Scientist: What is the starting design, and how does it sit?

The target is an Inhibitor I9 domain-containing protein from Colletotrichum, possibly just one domain: MGSPSGTLRPRASSNFMGLRATGFPPSMTPQEKHLFCDRVNSATTRISSTMAASETPEGYIFVVYFHKTAAADALALLRAADIRVRGHEIQFSWH

The starting minibinder has 88 residues: SSVAVYLSLEEAKIFVKILMEALEKILENGESVKEVLKEVKKKAEEHGLPDQLIKLIEKYINSEDDDVIDFISAIIYGLGGMPHFSNQ

Computed backbone of the complex, before any changes:
């Protein structure tokens, strides 16, 4: 089944939505970054899905869940979790 | 339970390049999504990307999910790559 040529127009508003994490303190260590990823995963463990967190050239961390509708639930959970790094409150928003 | 994959900036740059090439193969060349994802896995392994990312790619290889193009595009877009969603 292959008519993929008509699908070159996916929108950012497709079935997959990413999250943006901002508000990090400067000079995060690799350990702090991995700990942040673990904190996000723990806060959204109710979502039975693999997640990825990645640094970006713009300096925010991009967060995505590998289940097509998980991001909305994750956003609410992450905002409620009050995740902090060195006292800096991490803000989550739609990408 | 959930598995978390973390990508450093350098790892993300490598992965975005791999995914942009993959998206071109699927959308412009009509290559099989499953076969292209196998190539993505191989390239990710060759570049030493995290094992948890490799496992995630394997999961998509086996999923038959037609959402994989949307997923690839979302990663490229989120990591600052150049997914051309705005070709209107």
């Amino acid at each position: 089944m292959g008519s993929p040529s008509g699908t070159l127009r996916p929108r950012a508003s497709s079935n997959f939505m990413g999250l943006r994490a901002t508000g990090f303190p400067p000079s995060m260590t690799p350990q702090e970054k991995h700990l942040f990823c673990d904190r996000v995963n723990s806060a959204t463990t109710r979502i039975s899905s693999t997640m990825a967190a990645s640094e970006t050239p713009e300096g925010y961390i991009f967060v995505v869940y590998f289940h097509k509708t998980a991001a909305a639930d994750a956003l609410a959970l992450l905002r409620a979790a009050d995740i902090r790094v060195r006292g800096h409150e991490i803000q989550f928003s739609w990408h | 339970s959930s598995v978390a994959v973390y990508l450093s900036l350098e790892e993300a740059k490598i992965f975005v390049k791999i995914l942009m090439e993959a998206l071109e193969k699927i959308l412009e060349n009509g290559e099989s999504v499953k076969e292209v994802l196998k190539e993505v896995k191989k390239k990710a392994e060759e570049h030493g990307l995290p094992d948890q990312l490799i496992k995630l790619i394997e999961k998509y290889i086996n999923s038959e999910d037609d959402d994989v193009i949307d997923f690839i595009s979302a990663i490229i877009y989120g990591l600052g790559g150049m997914p051309h969603f705005s070709n209107q």

Colleague: Its first strand pairs with the target's backbone at M51, A53 and E55, while its fourth helix lies against target residues including F62, V64 and F66. All structures and outcomes here are predictions, unconfirmed by experiment. Each step mutates the incumbent, the best design so far.

Scientist: What does S2->N do in the binder's opening loop?

Colleague: Computed binding goes up, and this becomes the incumbent. Asparagine keeps the backbone hydrogen bond to target N41, adds hydrogen bonds to the backbone of T45 and S49, and rests against T45, S48 and S49. Its amide probably reaches partners that serine cannot.

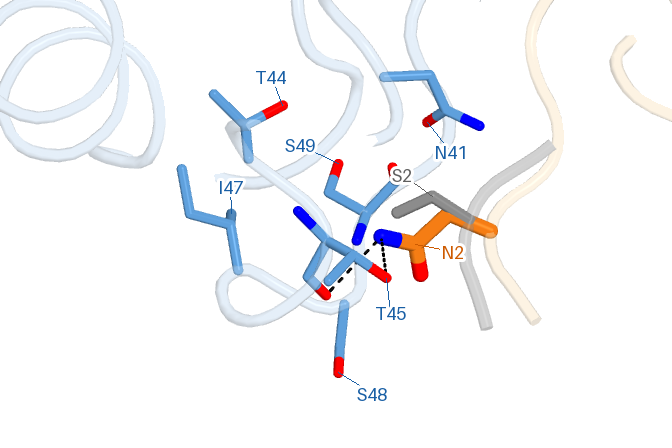
S2->N near target N41, T45 and S49, with the old side chain gray, the new one orange and target residues blue. The close-ups each come from a single predicted structure, whose polar contacts are dashed; some don't hold up in repeat predictions, and the text doesn't count them.

Scientist: And A4->E, in the strand?

Colleague: The modelled interface deteriorates sharply. Alanine fits against target N41 and M51, whereas the glutamate variant has no reliable placement. The site may be too tight for a long, charged side chain.

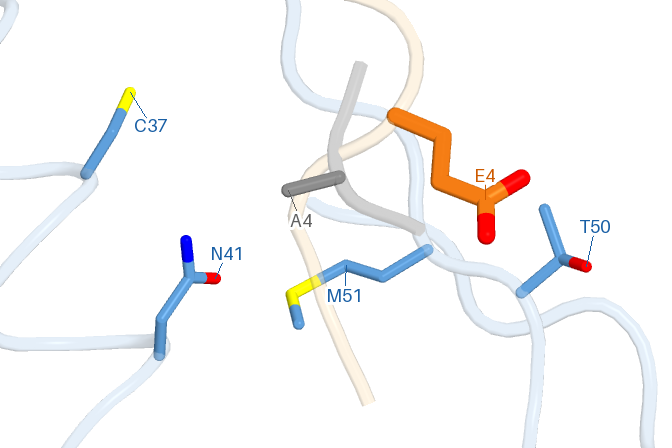
A4->E beside target C37, N41 and M51.

Scientist: What about Y60->M/D70->S/Y77->F, across the third and fourth helices?

Colleague: The modelled interface improves, so all three carry forward. Binder residue 60 loses its hydrogen bond to the target's F66 backbone, residue 70 trades an R11 salt bridge and F16 contact for packing against M17, and residue 77 leaves P10, only grazing S14 and H95. The binder shifts, bringing its S63 and D67 onto target F66 and its F71 onto M17. That repacking may outweigh the losses, but no single mutation can take the credit.

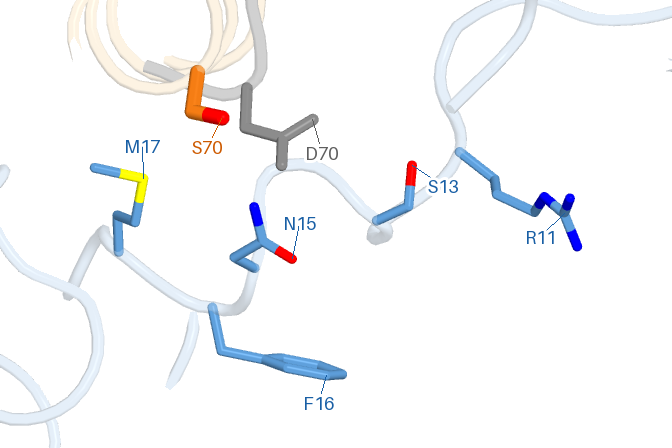
D70->S with target R11, F16 and M17.

Scientist: How does L9->A fare in the first helix?

Colleague: Computed binding drops steeply. Leucine lies across target E55, T56 and P57, and with alanine no dependable pose emerges. A methyl group is probably too small to cover that patch.

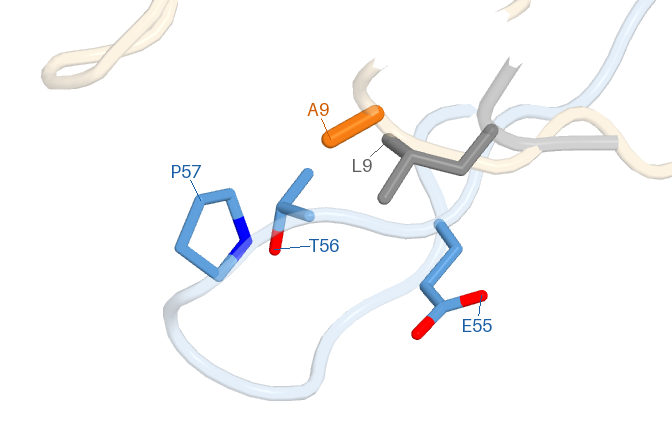
L9->A next to target E55, T56 and P57.

Scientist: Back in the strand, what follows from Y6->Q?

Colleague: A large fall in computed binding. Tyrosine nestles against target K33, H34, C37 and E55 and hydrogen bonds to E55. Glutamine leaves the placement uncertain, suggesting that a polar tip cannot substitute for the ring.

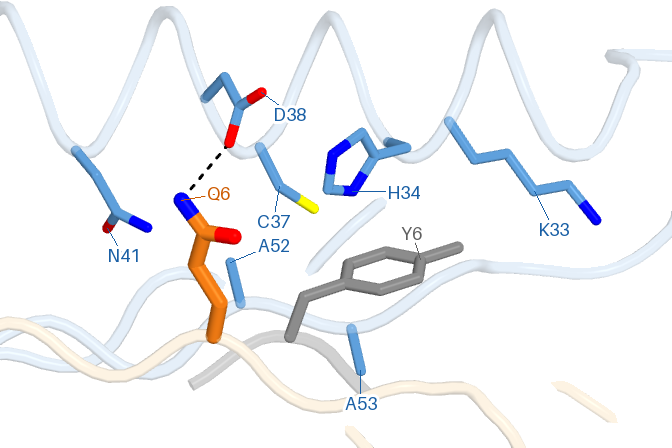
Y6->Q among target K33, H34 and C37.

Scientist: And Y6->S/L7->E/G78->S, spanning the strand and fourth helix?

Colleague: Computed binding goes far down, with no trustworthy pose. In the incumbent, besides the tyrosine's contacts, binder L7 pairs with the backbone of target A53 and E55 and touches S54, while binder G78 skims target Y60, F62 and H95. Losing the ring could contribute, but the effects are not separable.

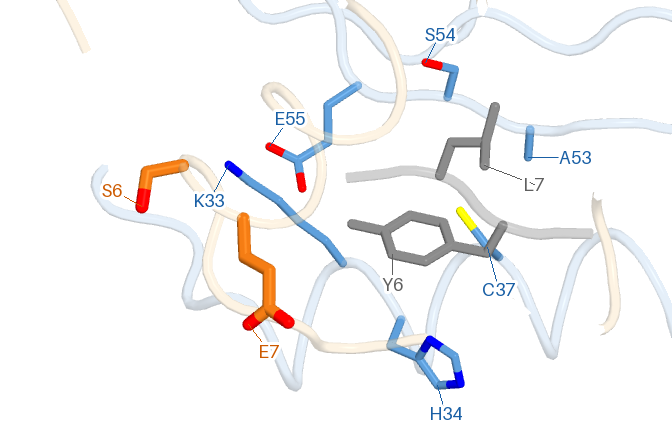
Y6->S/L7->E with target K33, H34, S54 and E55.

Scientist: What happens with V3->N, where the strand begins?

Colleague: The modelled interface deteriorates. Valine leans on target T50 and makes a backbone hydrogen bond with M51, while asparagine hardly reaches either. Valine's branched, strand-favoring shape plausibly steadies the pairing.

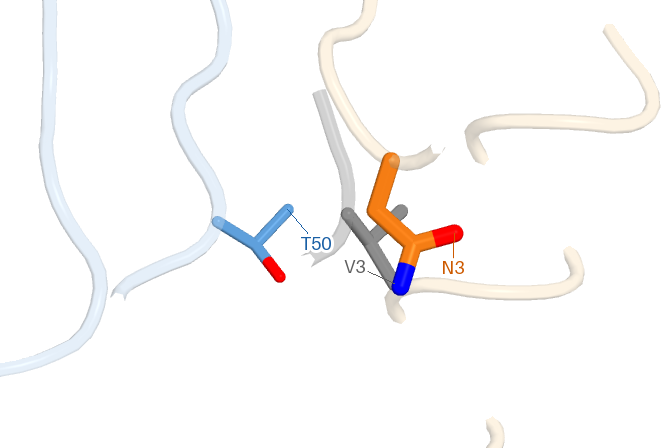
V3->N beside target T50.

Scientist: How about G78->K in the fourth helix?

Colleague: Computed binding falls heavily. Glycine sits just within reach of target Y60, F62 and H95, and the lysine variant cannot be placed with confidence. There may be little room for a side chain where the helix approaches the target.

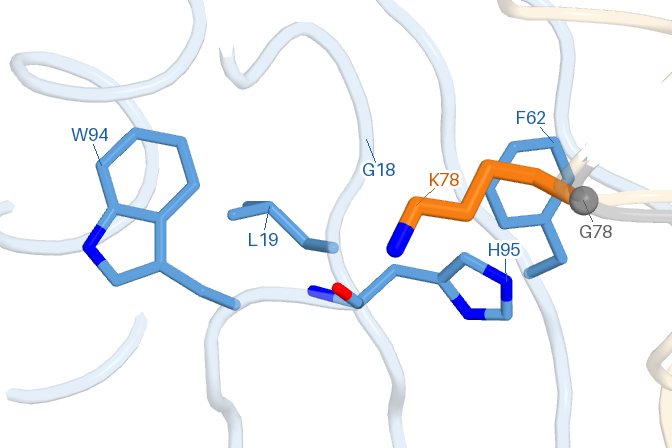
G78->K near target F62, W94 and H95.

Scientist: And F71->V, in the same helix?

Colleague: The modelled interface deteriorates greatly. Phenylalanine spans target M17, V64, Y65 and F66, but valine retains only M17 and F66. The pose moves, with binder S63 and D67 leaving target F66 as binder L56 meets it. Valine seems too short to fill this hydrophobic site.

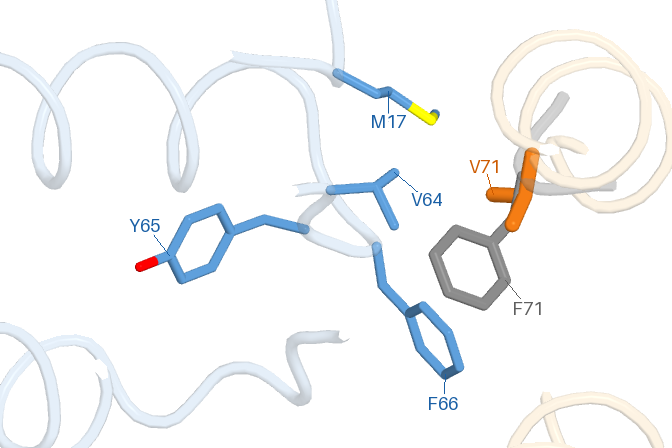
F71->V with target M17, V64, Y65 and F66.

Scientist: What comes of L56->F/G78->N/P83->D?

Colleague: Computed binding is much lower, and the pose is doubtful. Beforehand, binder L56 in the third helix touches target T50, G78 makes only glancing contact, and the loop residue P83 has no steady partner. Crowding at 78 is plausible, though this step does not isolate it.

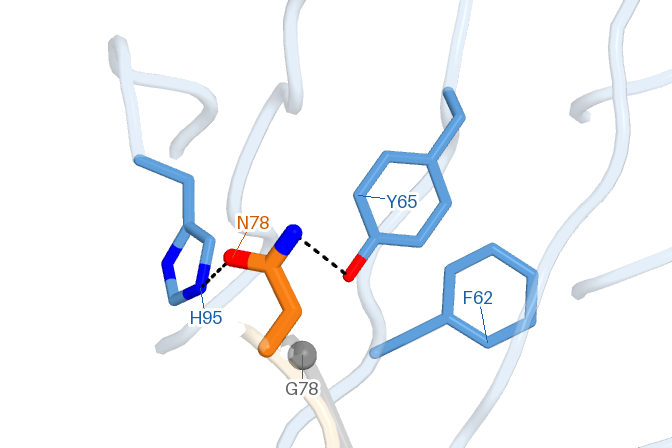
G78->N near target F62, Y65 and H95.

Scientist: What about N2->D/A12->K/F71->L?

Colleague: The modelled interface deteriorates severely, leaving no convincing pose. The incumbent's N2 hydrogen bonds to the target's T45 backbone, its A12 in the first helix brushes target S54, and its F71 fills the hydrophobic site. Aspartate lacks the amide donor, lysine adds bulk and charge, and leucine removes the ring. Any of these might matter.

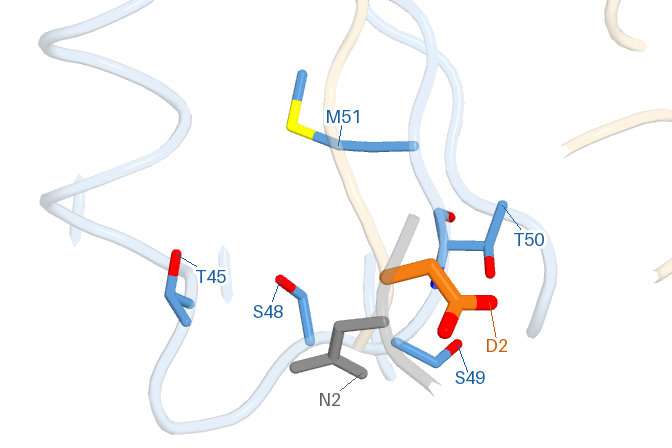
N2->D beside target T45, S48 and S49.

Scientist: And N2->T/V3->S/P83->Q?

Colleague: Computed binding goes down a long way. Threonine loses the hydrogen bond to target T45, and serine keeps the M51 backbone pairing but loses the T50 packing. Binder residue 83 still has no steady contact, so a loosened strand entrance is the likelier cause.

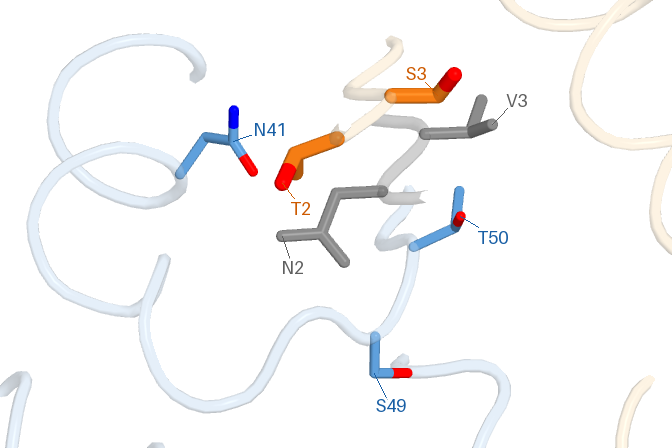
N2->T/V3->S with target N41, S49 and T50.

Scientist: What does S73->E do in the fourth helix?

Colleague: Computed binding rises, giving a new incumbent. Serine has no consistent partner, whereas glutamate lies against target P10 and R11, hydrogen bonds to the R11 backbone and forms a salt bridge with its side chain. Both length and negative charge appear to suit this arginine-bearing loop.

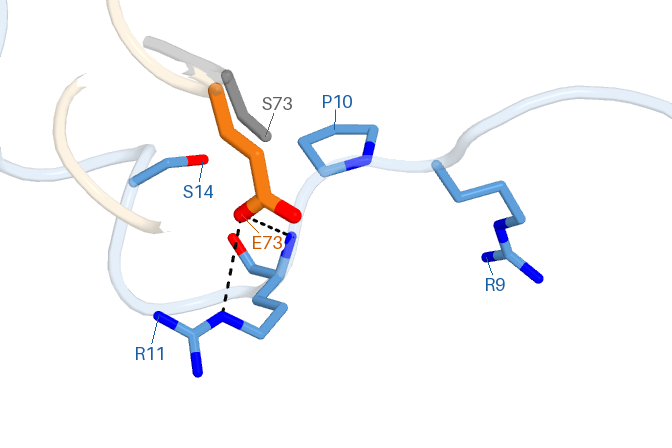
S73->E near target R9, P10 and R11.

Scientist: How does F71->L fare alone?

Colleague: The modelled interface deteriorates. Leucine holds target M17 and F66 but gives up V64 and Y65, and binder D67, S70 and E73 each lose some packing. As with valine, hydrophobicity without the ring's reach looks insufficient.

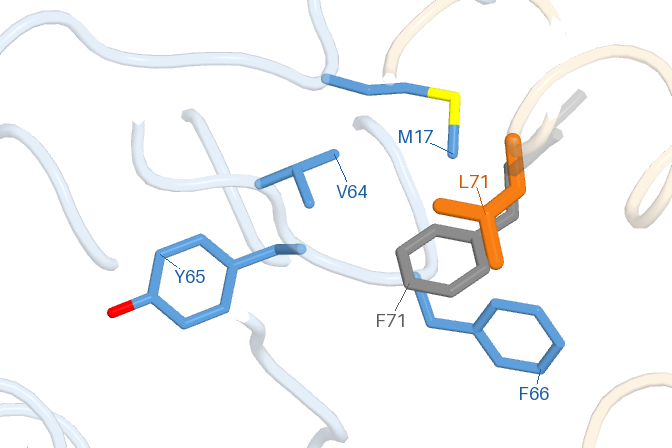
F71->L among target M17, V64, Y65 and F66.

Scientist: And A12->I/L23->M/I75->F, in the first and fourth helices?

Colleague: Computed binding drops sharply. Light contacts become firmer ones, binder I12 against target S54 and binder F75 against target A52 and V64, while residue 23 has no steady contact either way. The contacts do not explain this loss.

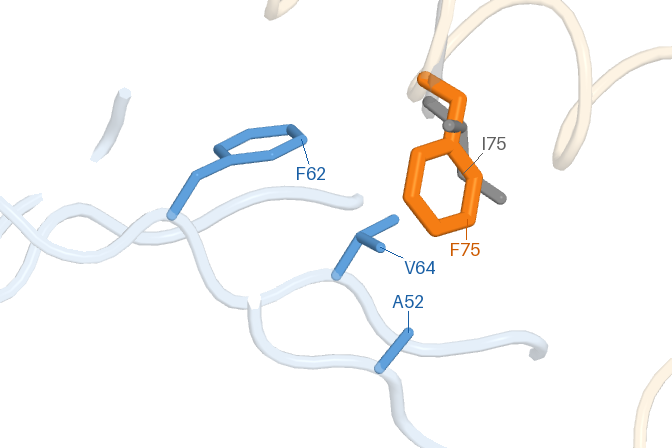
I75->F with target A52, F62 and V64.

Scientist: What is the effect of Y6->R?

Colleague: A major deterioration of the modelled interface. Of tyrosine's target partners, arginine keeps only K33, and the E55 hydrogen bond disappears. Binder A4 also leaves target N41 and M51, suggesting that the ring helps seat the neighboring strand residues.

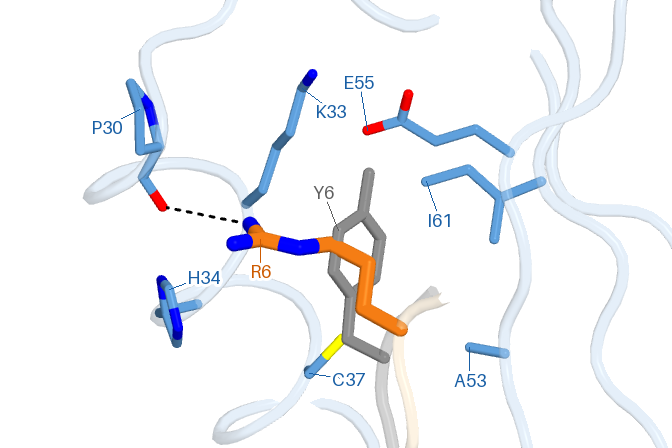
Y6->R beside target K33, H34, C37 and E55.

Scientist: And Y6->I?

Colleague: Computed binding again falls steeply. Isoleucine touches target A53 and S54 but misses the helix carrying K33, H34 and C37, and binder V3 and V5 lose their backbone bonds to target M51. Tyrosine's combination of a broad ring and a hydroxyl seems hard to replace.

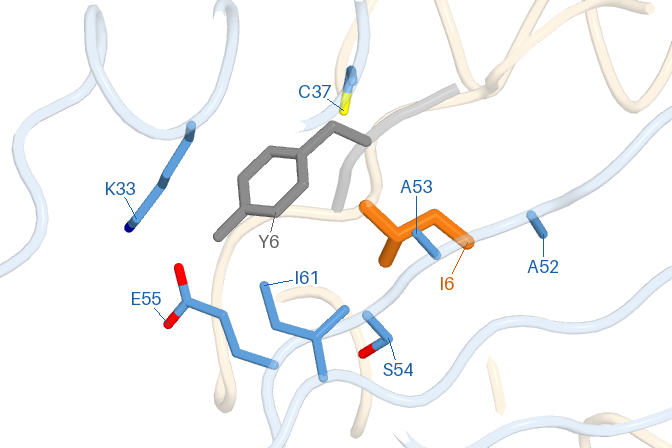
Y6->I with target K33, C37, A53 and S54.

Scientist: What about F77->I in the fourth helix?

Colleague: Computed binding is essentially unchanged, so the incumbent stays. Both side chains rest on target P10, which apparently needs no aromatic partner. Elsewhere, binder N2 and V3 gain contacts with target S48 and T50, while binder E73 loses its salt bridge.

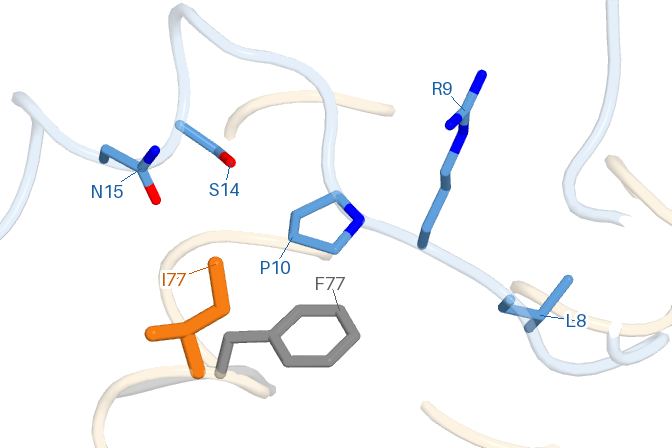
F77->I near target L8, P10 and S14.

Scientist: And L79->A, further along that helix?

Colleague: Computed binding goes down. Leucine sits against target S54 and F62, which alanine merely grazes, and binder K59 loses contact with target T50. The smaller side chain probably leaves a gap.

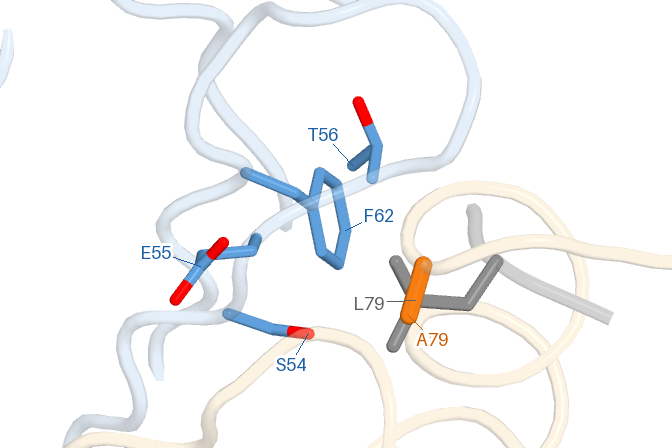
L79->A beside target S54, T56 and F62.

Scientist: Which design comes out best overall?

Colleague: The one carrying S2->N/Y60->M/D70->S/S73->E/Y77->F. Its computed binding is far above the start's, and its interface is predicted with confidence.

Its sequence is: SNVAVYLSLEEAKIFVKILMEALEKILENGESVKEVLKEVKKKAEEHGLPDQLIKLIEKMINSEDDDVISFIEAIIFGLGGMPHFSNQ

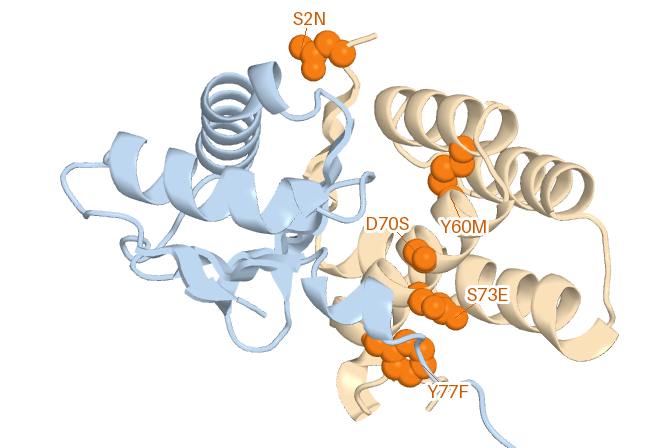
The whole final complex, with the target pale blue, the binder pale orange and side chains that differ from the start as orange spheres.

Scientist: So what does this target want from a binder?

Colleague: The predictions favor a strand paired with target M51, A53 and E55, carrying valine at binder position 3, a small alanine at 4, and tyrosine at 6 to reach both the target's helix and E55. Asparagine at 2 and leucine at 9 support its ends.

On the binder's fourth helix, they favor phenylalanine at 71 for the site around target M17 and V64, glutamate at 73 for target R11, and leucine at 79 for target S54 and F62. Position 77 accepts phenylalanine or isoleucine, while the gain from M60, S70 and F77 is seen only as a group.

The predictions argue against replacing the rings at 6 and 71, trimming the leucines at 9 and 79, making 3 polar, or putting long charged residues at 4 or 78, where glycine remains the preferred choice. Extra hydrophobic bulk at 12 and 75, tried together with L23->M, is also disfavored despite the added contacts.